The surface covered by the nanobody is a patch of helix and adjoining loop on a DinB family protein from Verrucomicrobiota. It offers acidic side chains, exposed backbone and a small hydrophobic cluster.

Target sequence: MNLLRANCELLRQGIQLLSRHDQRTFTASDPASYGSGIGAHLRHVLDHYRSFLDGMEKGMIDYDDRDRDTAEEKDRDVALASLSEIAGRLESTELDVGASVRVKVCASTVGEDLKSISSFGRELQFLVSHTVHHYALIAIASRMQGIHPDESFGVAPSTLKYLNTVRG

Starting nanobody (VHH): EVQLVESGGGLVQPGGSLRLSCAASGFTLSERVNSWVRQAPGKGLEWIGRINQLGVKTYNPSLKSLVTISRDNSKNTLYLQMNSLRAEDTATYYCATSKEKAEIGEMEYWGQGTTVTVSS

A model of the two together, with the target as the first chain:
């Protein structure tokens, strides 16, 4: 499985999911039931992909380095544009999944960040898991609002491959 | 002092393949972003793709299936492999370097170019 292609597929699932929502259902939240809205979850997903893509250029991935612009969280059309842009950036990228990359992690509330050595492949696997996590929450928020995502939405690519093999 | 010299251009038949080289002197290619850019006769510059300091490659989506960029750091040389060439790929091919961005306006050093002609 090409890890870049797996991540691109997840981003396109997000685009398909958002096509079923309008501005109101995109921003709705319900702390008593499903919690944060779809926009908030998608912003976390997009922030992580941006951190990866920027870190790919800089040699250091910092998942805690956040853009202060919240438009993606609050505007469905902005989120759609961002998903498309990031998917396009991943599609046009070629890298060695075994190559080393540094990752910066905030290890405590006091001061010093920790740096670790990882690989592009390991970080792309992390992005799959992180995205699937948020997509599960988005699917719950969608269903609570009467919007039913496709069966494949939020399903890890490895799980879809297994299901296709068993069924077919 | 600083030089980029392209080579490997020439006449090739449609469907053929060609590998271009760009030898750098006066600086280390792997410390910069290295790009290939082309200019067809009478047309503007078209960015082909780049390889960054980490070896990460990014391609123009319309050309991705036709080209491969590589770099041999021991020879300080950048390569462009082109396959399944078409008449529309006739152009002068340039290598260029930049500090961070692979945008045509951000490129600091350019080679003189090597001409590729795709013709029966």
């Amino acid at each position: 499985m090409n890890l870049l292609r797996a991540n691109c597929e997840l981003l396109r699932q997000g685009i398909q999911l958002l096509s079923r929502h309008d501005q109101r259902t995109f921003t709705a939240s319900d702390p008593a039931s499903y919690g944060s809205g779809i926009g908030a979850h998608l912003r976390h997903v997009l922030d992580h992909y941006r951190s990866f893509l920027d870190g790919m250029e800089k040699g250091m991935i910092d998942y805690d380095d956040r853009d202060r612009d919240t438009a993606e969280e609050k505007d469905r059309d902005v989120a759609l544009a961002s998903l498309s842009e990031i998917a396009g950036r991943l599609e046009s990228t070629e890298l060695d999944v075994g190559a080393s990359v540094r990752v910066k992690v905030c290890a405590s509330t006091v001061g010093e960040d920790l740096k670790s050595i990882s690989s592009f492949g390991r970080e792309l696997q992390f992005l799959v898991s992180h995205t699937v996590h948020h997509y599960a929450l988005i699917a719950i928020a969608s269903r609570m609002q009467g919007i039913h995502p496709d069966e494949s939405f939020g399903v890890a690519p490895s799980t879809l491959k297994y299901l296709n093999t068993v069924r077919g | 002092e600083v030089q980029l010299v392209e080579s490997g251009g020439g006449l090739v038949q449609p469907g053929g393949s060609l590998r271009l080289s760009c030898a750098a002197s006066g600086f280390t290619l792997s410390e910069r972003v290295n790009s290939w850019v082309r200019q067809a006769p009478g047309k503007g510059l078209e960015w082909i793709g780049r390889i960054n300091q980490l070896g990460v490659k990014t391609y123009n989506p319309s050309l991705k299936s036709l080209v491969t960029i590589s770099r041999d750091n021991s020879k300080n040389t950048l390569y462009l492999q082109m396959n399944s060439l078409r008449a529309e790929d006739t152009a002068t091919y340039y290598c260029a370097t930049s500090k961070e961005k692979a945008e045509i306006g951000e490129m600091e050093y350019w080679g003189q170019g090597t001409t590729v002609t795709v013709s029966s």

All structures and mutational effects described here come from prediction, not measurement. Numbering is sequential along each chain rather than by an antibody scheme, and residues belong to the binder unless marked as the target's.

The starting design engages mainly through CDR2. R50 and N52 bond to target E57, V56 rests against target M56, L95 and F120, and K57 and Y59 pair backbone to backbone with target E94 and S92. This design is the first lead, and each mutant is built on and compared with the current lead.

## R50G+Y59R

R50 forms a salt bridge with target E57, while Y59 lies against target E94 and hydrogen-bonds to it. Predicted affinity is essentially unchanged, and the lead stays. G50 makes no lasting contact, and R59 loses target E94 but bonds to target S92 through its backbone. Neither original side chain appears indispensable.

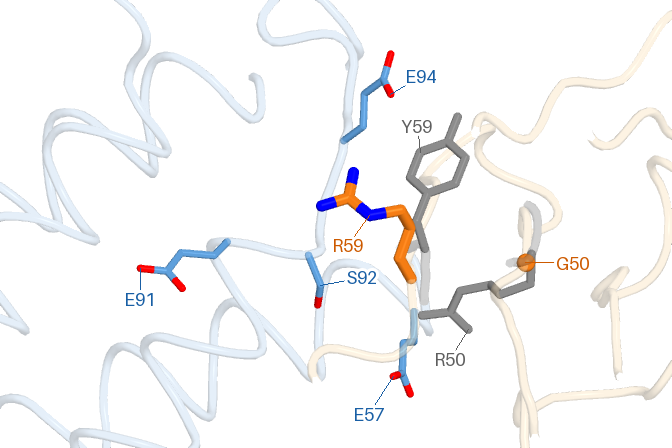
R50G+Y59R near target E57, S92 and E94, with old side chains gray, new ones orange and target residues blue. In every panel, a dashed line is a polar contact in that particular model; the text follows the consensus of the predictions, so the two can differ.

## L54N+T58H

L54 rests on target G59, and T58 on target S92. The mutant underperforms badly in silico and cannot be placed reliably on the target. Polar asparagine may be a poor substitute for leucine's nonpolar surface, although the histidine could equally be responsible.

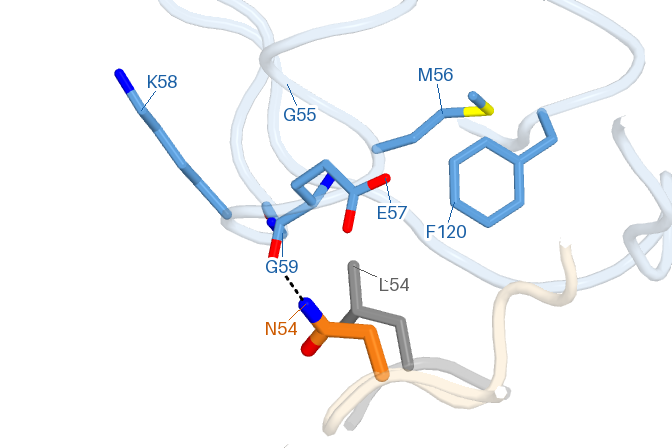
L54N beside target M56, G59 and F120.

## N52D+L54V

N52 hydrogen-bonds to target E57 and the backbone of target M56, close to where L54 meets target G59. Predicted affinity falls steeply, and no dependable complex emerges. Aspartate lacks asparagine's donor group and would bring negative charge toward a glutamate, though its effect is not separated from the valine's.

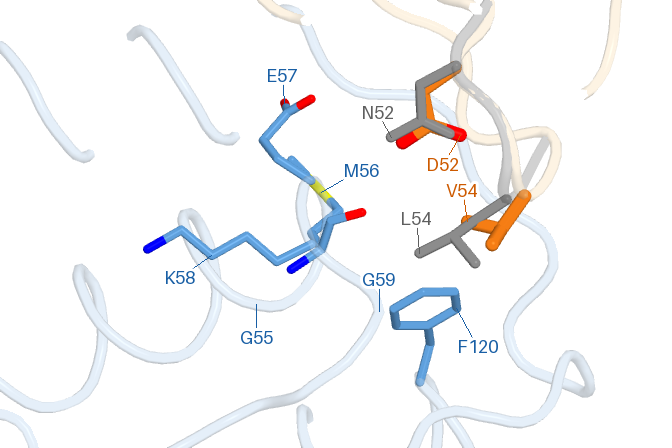
N52D+L54V laid onto the lead's pose, with target M56, E57 and G59.

## L54T+T58H

The residues touching target G59 and S92 now become threonine and histidine. A large drop in predicted affinity follows, with the binding mode unresolved. Its recurrence casts suspicion on T58H, but both mutants carrying it also lose L54.

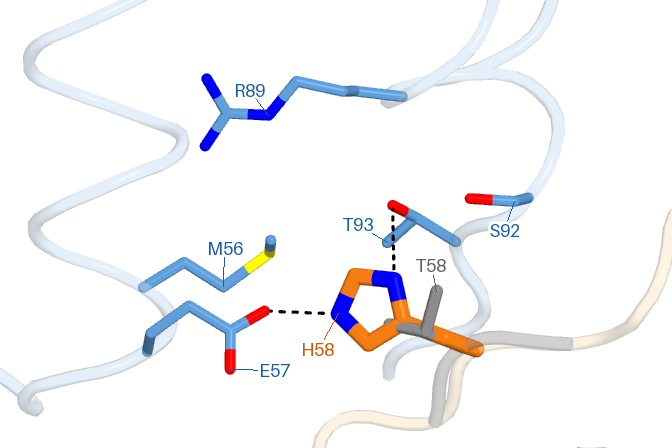
T58H near target R89, S92 and T93.

## R50H+T58I

These mutations replace the arginine paired with target E57 and the threonine lying on target S92. Predicted affinity rises, and the mutant becomes the current lead. H50 only grazes target E57, while I58 settles against target T93. Added nonpolar packing may outweigh the lost salt bridge, but either mutation could supply the gain.

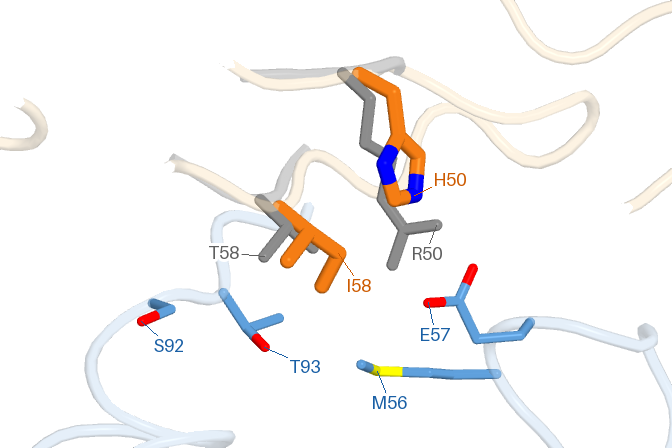
R50H+T58I with target E57, S92 and T93.

## L54M+Y59T

L54 contacts target G59, and the side chain of Y59 engages target E94. In silico, the mutant underperforms the current lead. M54 reaches target F120 as well as G59, whereas T59 holds target S92 through its backbone but loses target E94. Removing the ring plausibly costs more than methionine adds.

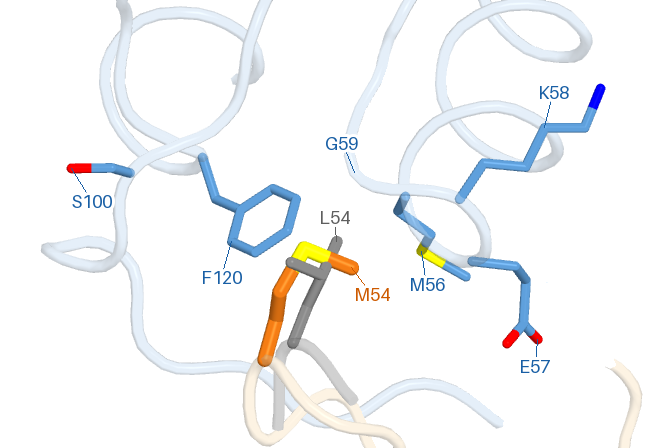
L54M near target G59 and F120.

## L54I+I58T

The leucine on target G59 becomes its isomer, and I58, which lies against target T93, reverts to threonine. Predicted affinity falls sharply, leaving no trustworthy pose. Because the starting design accommodates T58, branching close to the backbone at position 54 is a likely contributor.

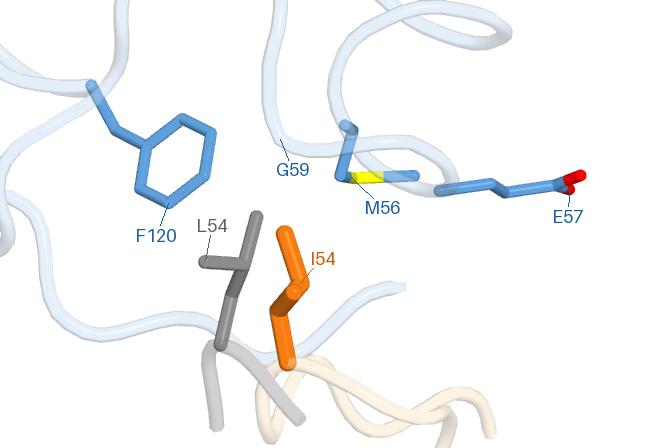
L54I alongside target M56, G59 and F120.

## L54V+K57R

L54 touches target G59, while K57 holds target E94 by a backbone hydrogen bond, packing and a salt bridge. The pair underperforms by a wide margin in silico, and its contacts are uncertain. Arginine preserves the charge, which points tentatively to valine, another β-branched replacement for L54.

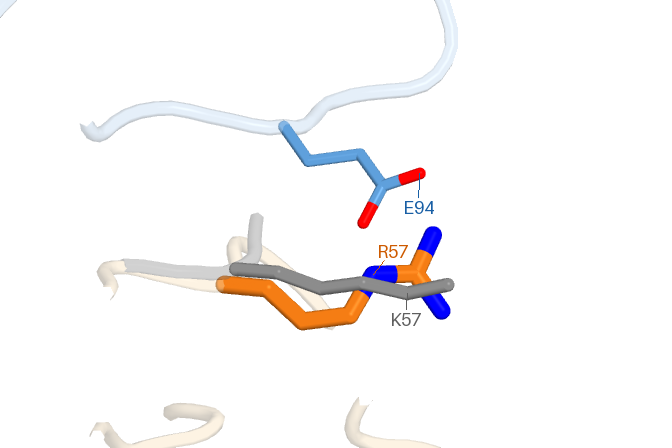
K57R beside target E94.

## N52R+Y59F

In the current lead, N52 bonds to the backbone of target M56, and Y59 contacts target S92 and E94. Predicted affinity is far lower, with no credible placement. Arginine may be too long for asparagine's close-range bond, although the tyrosine hydroxyl is lost too.

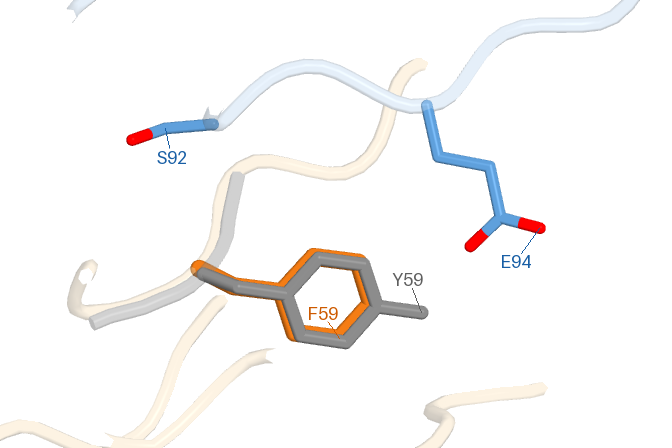
Y59F with target S92 and E94.

## I58P+Y59F

I58 sits against target T93, and Y59 hydrogen-bonds to target E94. This mutant outperforms the current lead in silico and replaces it. P58 lightly brushes target M56, E57, S92 and T93, while F59 keeps the backbone pairing and lies against target S92 and E94.

Elsewhere, N52 regains its bond to target E57, and framework residues P61 and K64 meet target S92 and E94 respectively, though K57 loses its salt bridge. Proline may hold the loop in a favorable shape, but its contribution is not isolated. The tolerance of F59 here suggests that N52R drives the preceding loss.

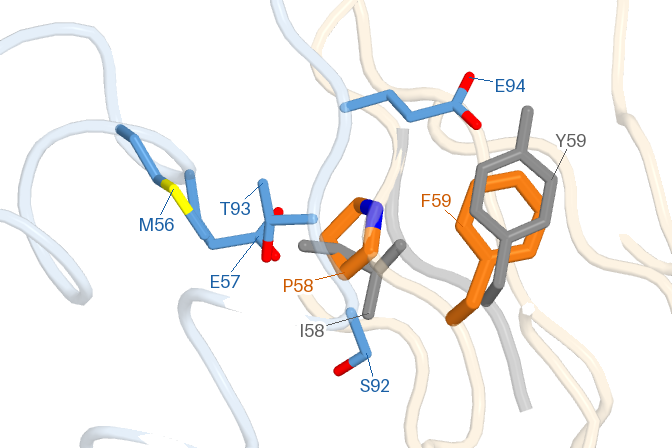
I58P+Y59F among target M56, E57, S92, T93 and E94.

## N52H+P58D

N52 bonds to target M56 and E57, both of which P58 skims. Predicted affinity falls heavily, and no reliable geometry remains. Histidine may fail to reproduce the amide's bonds, while aspartate removes proline's constraint and adds negative charge near an acidic surface.

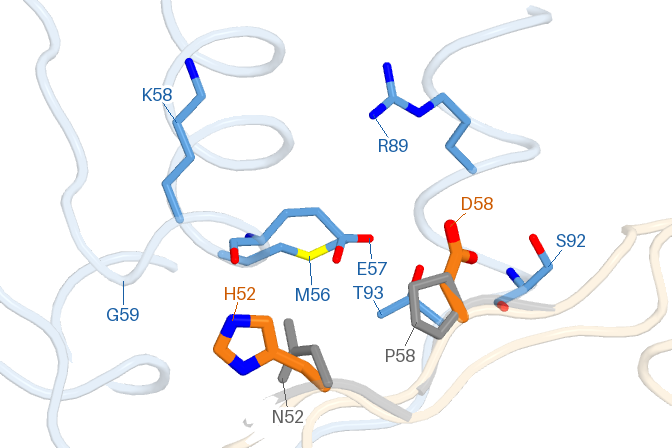
N52H+P58D superimposed on the lead's pose, near target M56, E57, S92 and T93.

## V56Q+K57N

V56 covers target M56, L95 and F120, and K57 runs along target E94. The mutant severely underperforms in silico and has no well-defined pose. A polar amide probably suits the hydrophobic cluster poorly, and the shorter N57 may also sacrifice packing.

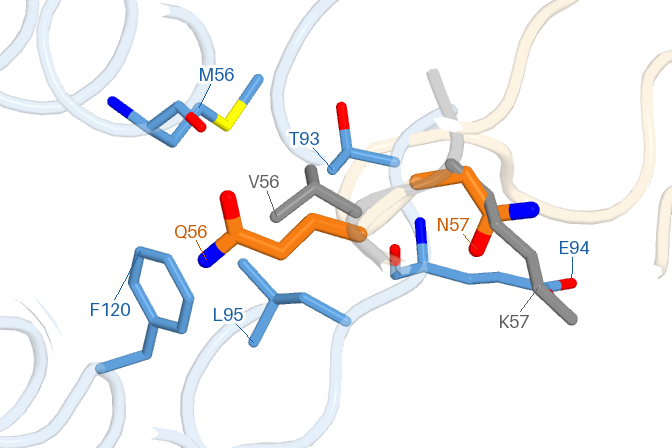
V56Q+K57N laid onto the lead's pose, with target M56, E94, L95 and F120.

## K57N+F59Q

K57 and F59 both lean on target E94 and supply the backbone pairing. Replacing them lowers predicted affinity greatly and leaves the arrangement uncertain. The backbone bonds could in principle survive, so the side chains may be needed to support them.

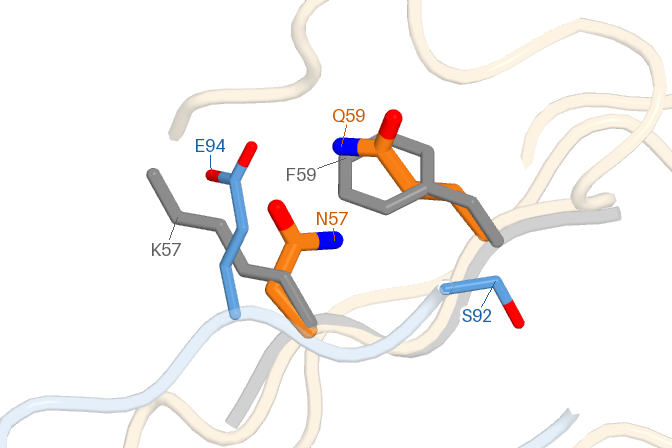
K57N+F59Q overlaid on the lead's pose, beside target S92 and E94.

## H50R+F59Y

H50, now hydrogen-bonded to target E57, and F59, against target S92 and E94, revert to their starting identities. Predicted affinity falls. R50 restores the salt bridge and Y59 the bond to target E94, while N52 shifts from the side chain of target E57 to its backbone. That shift may matter, but the contacts do not clearly explain the loss.

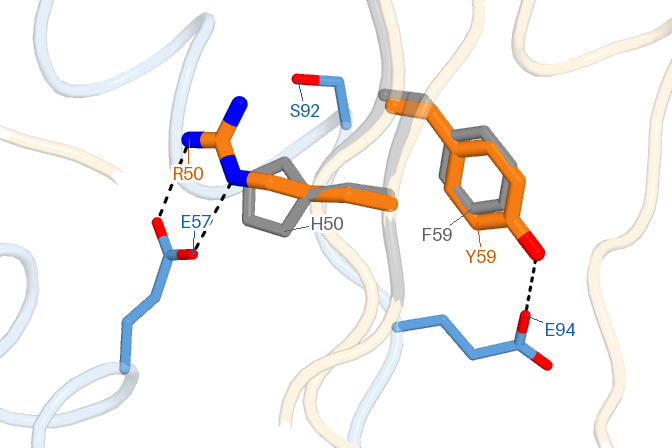
H50R+F59Y with target E57, S92 and E94.

## G55S+K101A

G55 makes only glancing contact with target E94, and K101 in CDR3 has no consistent partner on the target. Predicted affinity rises, and both mutations are kept. S55 remains marginal to the interface, whereas A101 rests against target E57. The small alanine may let CDR3 approach, or serine may steady CDR2.

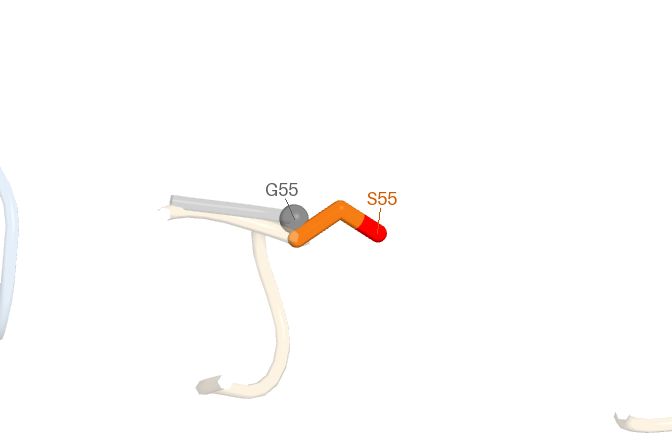
G55S, with no target residue near enough to be drawn.

## The resulting design and the target's preferences

The best design overall carries R50H+G55S+T58P+Y59F+K101A. It far outperforms the starting nanobody in silico, and its interface is predicted with confidence.

Final sequence: EVQLVESGGGLVQPGGSLRLSCAASGFTLSERVNSWVRQAPGKGLEWIGHINQLSVKPFNPSLKSLVTISRDNSKNTLYLQMNSLRAEDTATYYCATSKEAAEIGEMEYWGQGTTVTVSS

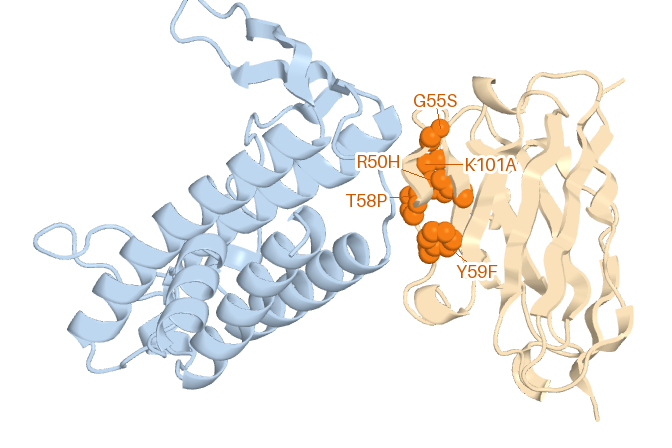
The final complex, with the target pale blue, the binder pale orange and side chains that differ from the start as orange spheres.

The predictions favor an interface carried by CDR2. Asparagine at 52 bonds to target M56 and E57, a compact hydrophobic residue at 56 covers target M56, L95 and F120, and lysine at 57 and phenylalanine at 59 combine backbone pairing with packing along target S92 and E94. Framework P61 and K64 reinforce that stretch, the latter with a salt bridge to target E94. Histidine at 50 and alanine at 101 suit target E57, and serine at 55 and proline at 58 complete the favored set, although every gain comes from paired mutations.

The predictions also favor keeping leucine at 54, even though it is not among the main final contacts: every mutant replacing it underperforms, most severely those with polar or β-branched residues there. Other changes to avoid, with the same caveat about pairs, are replacing N52 or K57, making position 56 polar, and placing histidine or aspartate at 58. Despite its glutamates, this surface appears to reward close fit and well-placed hydrogen bonds more than added positive charge.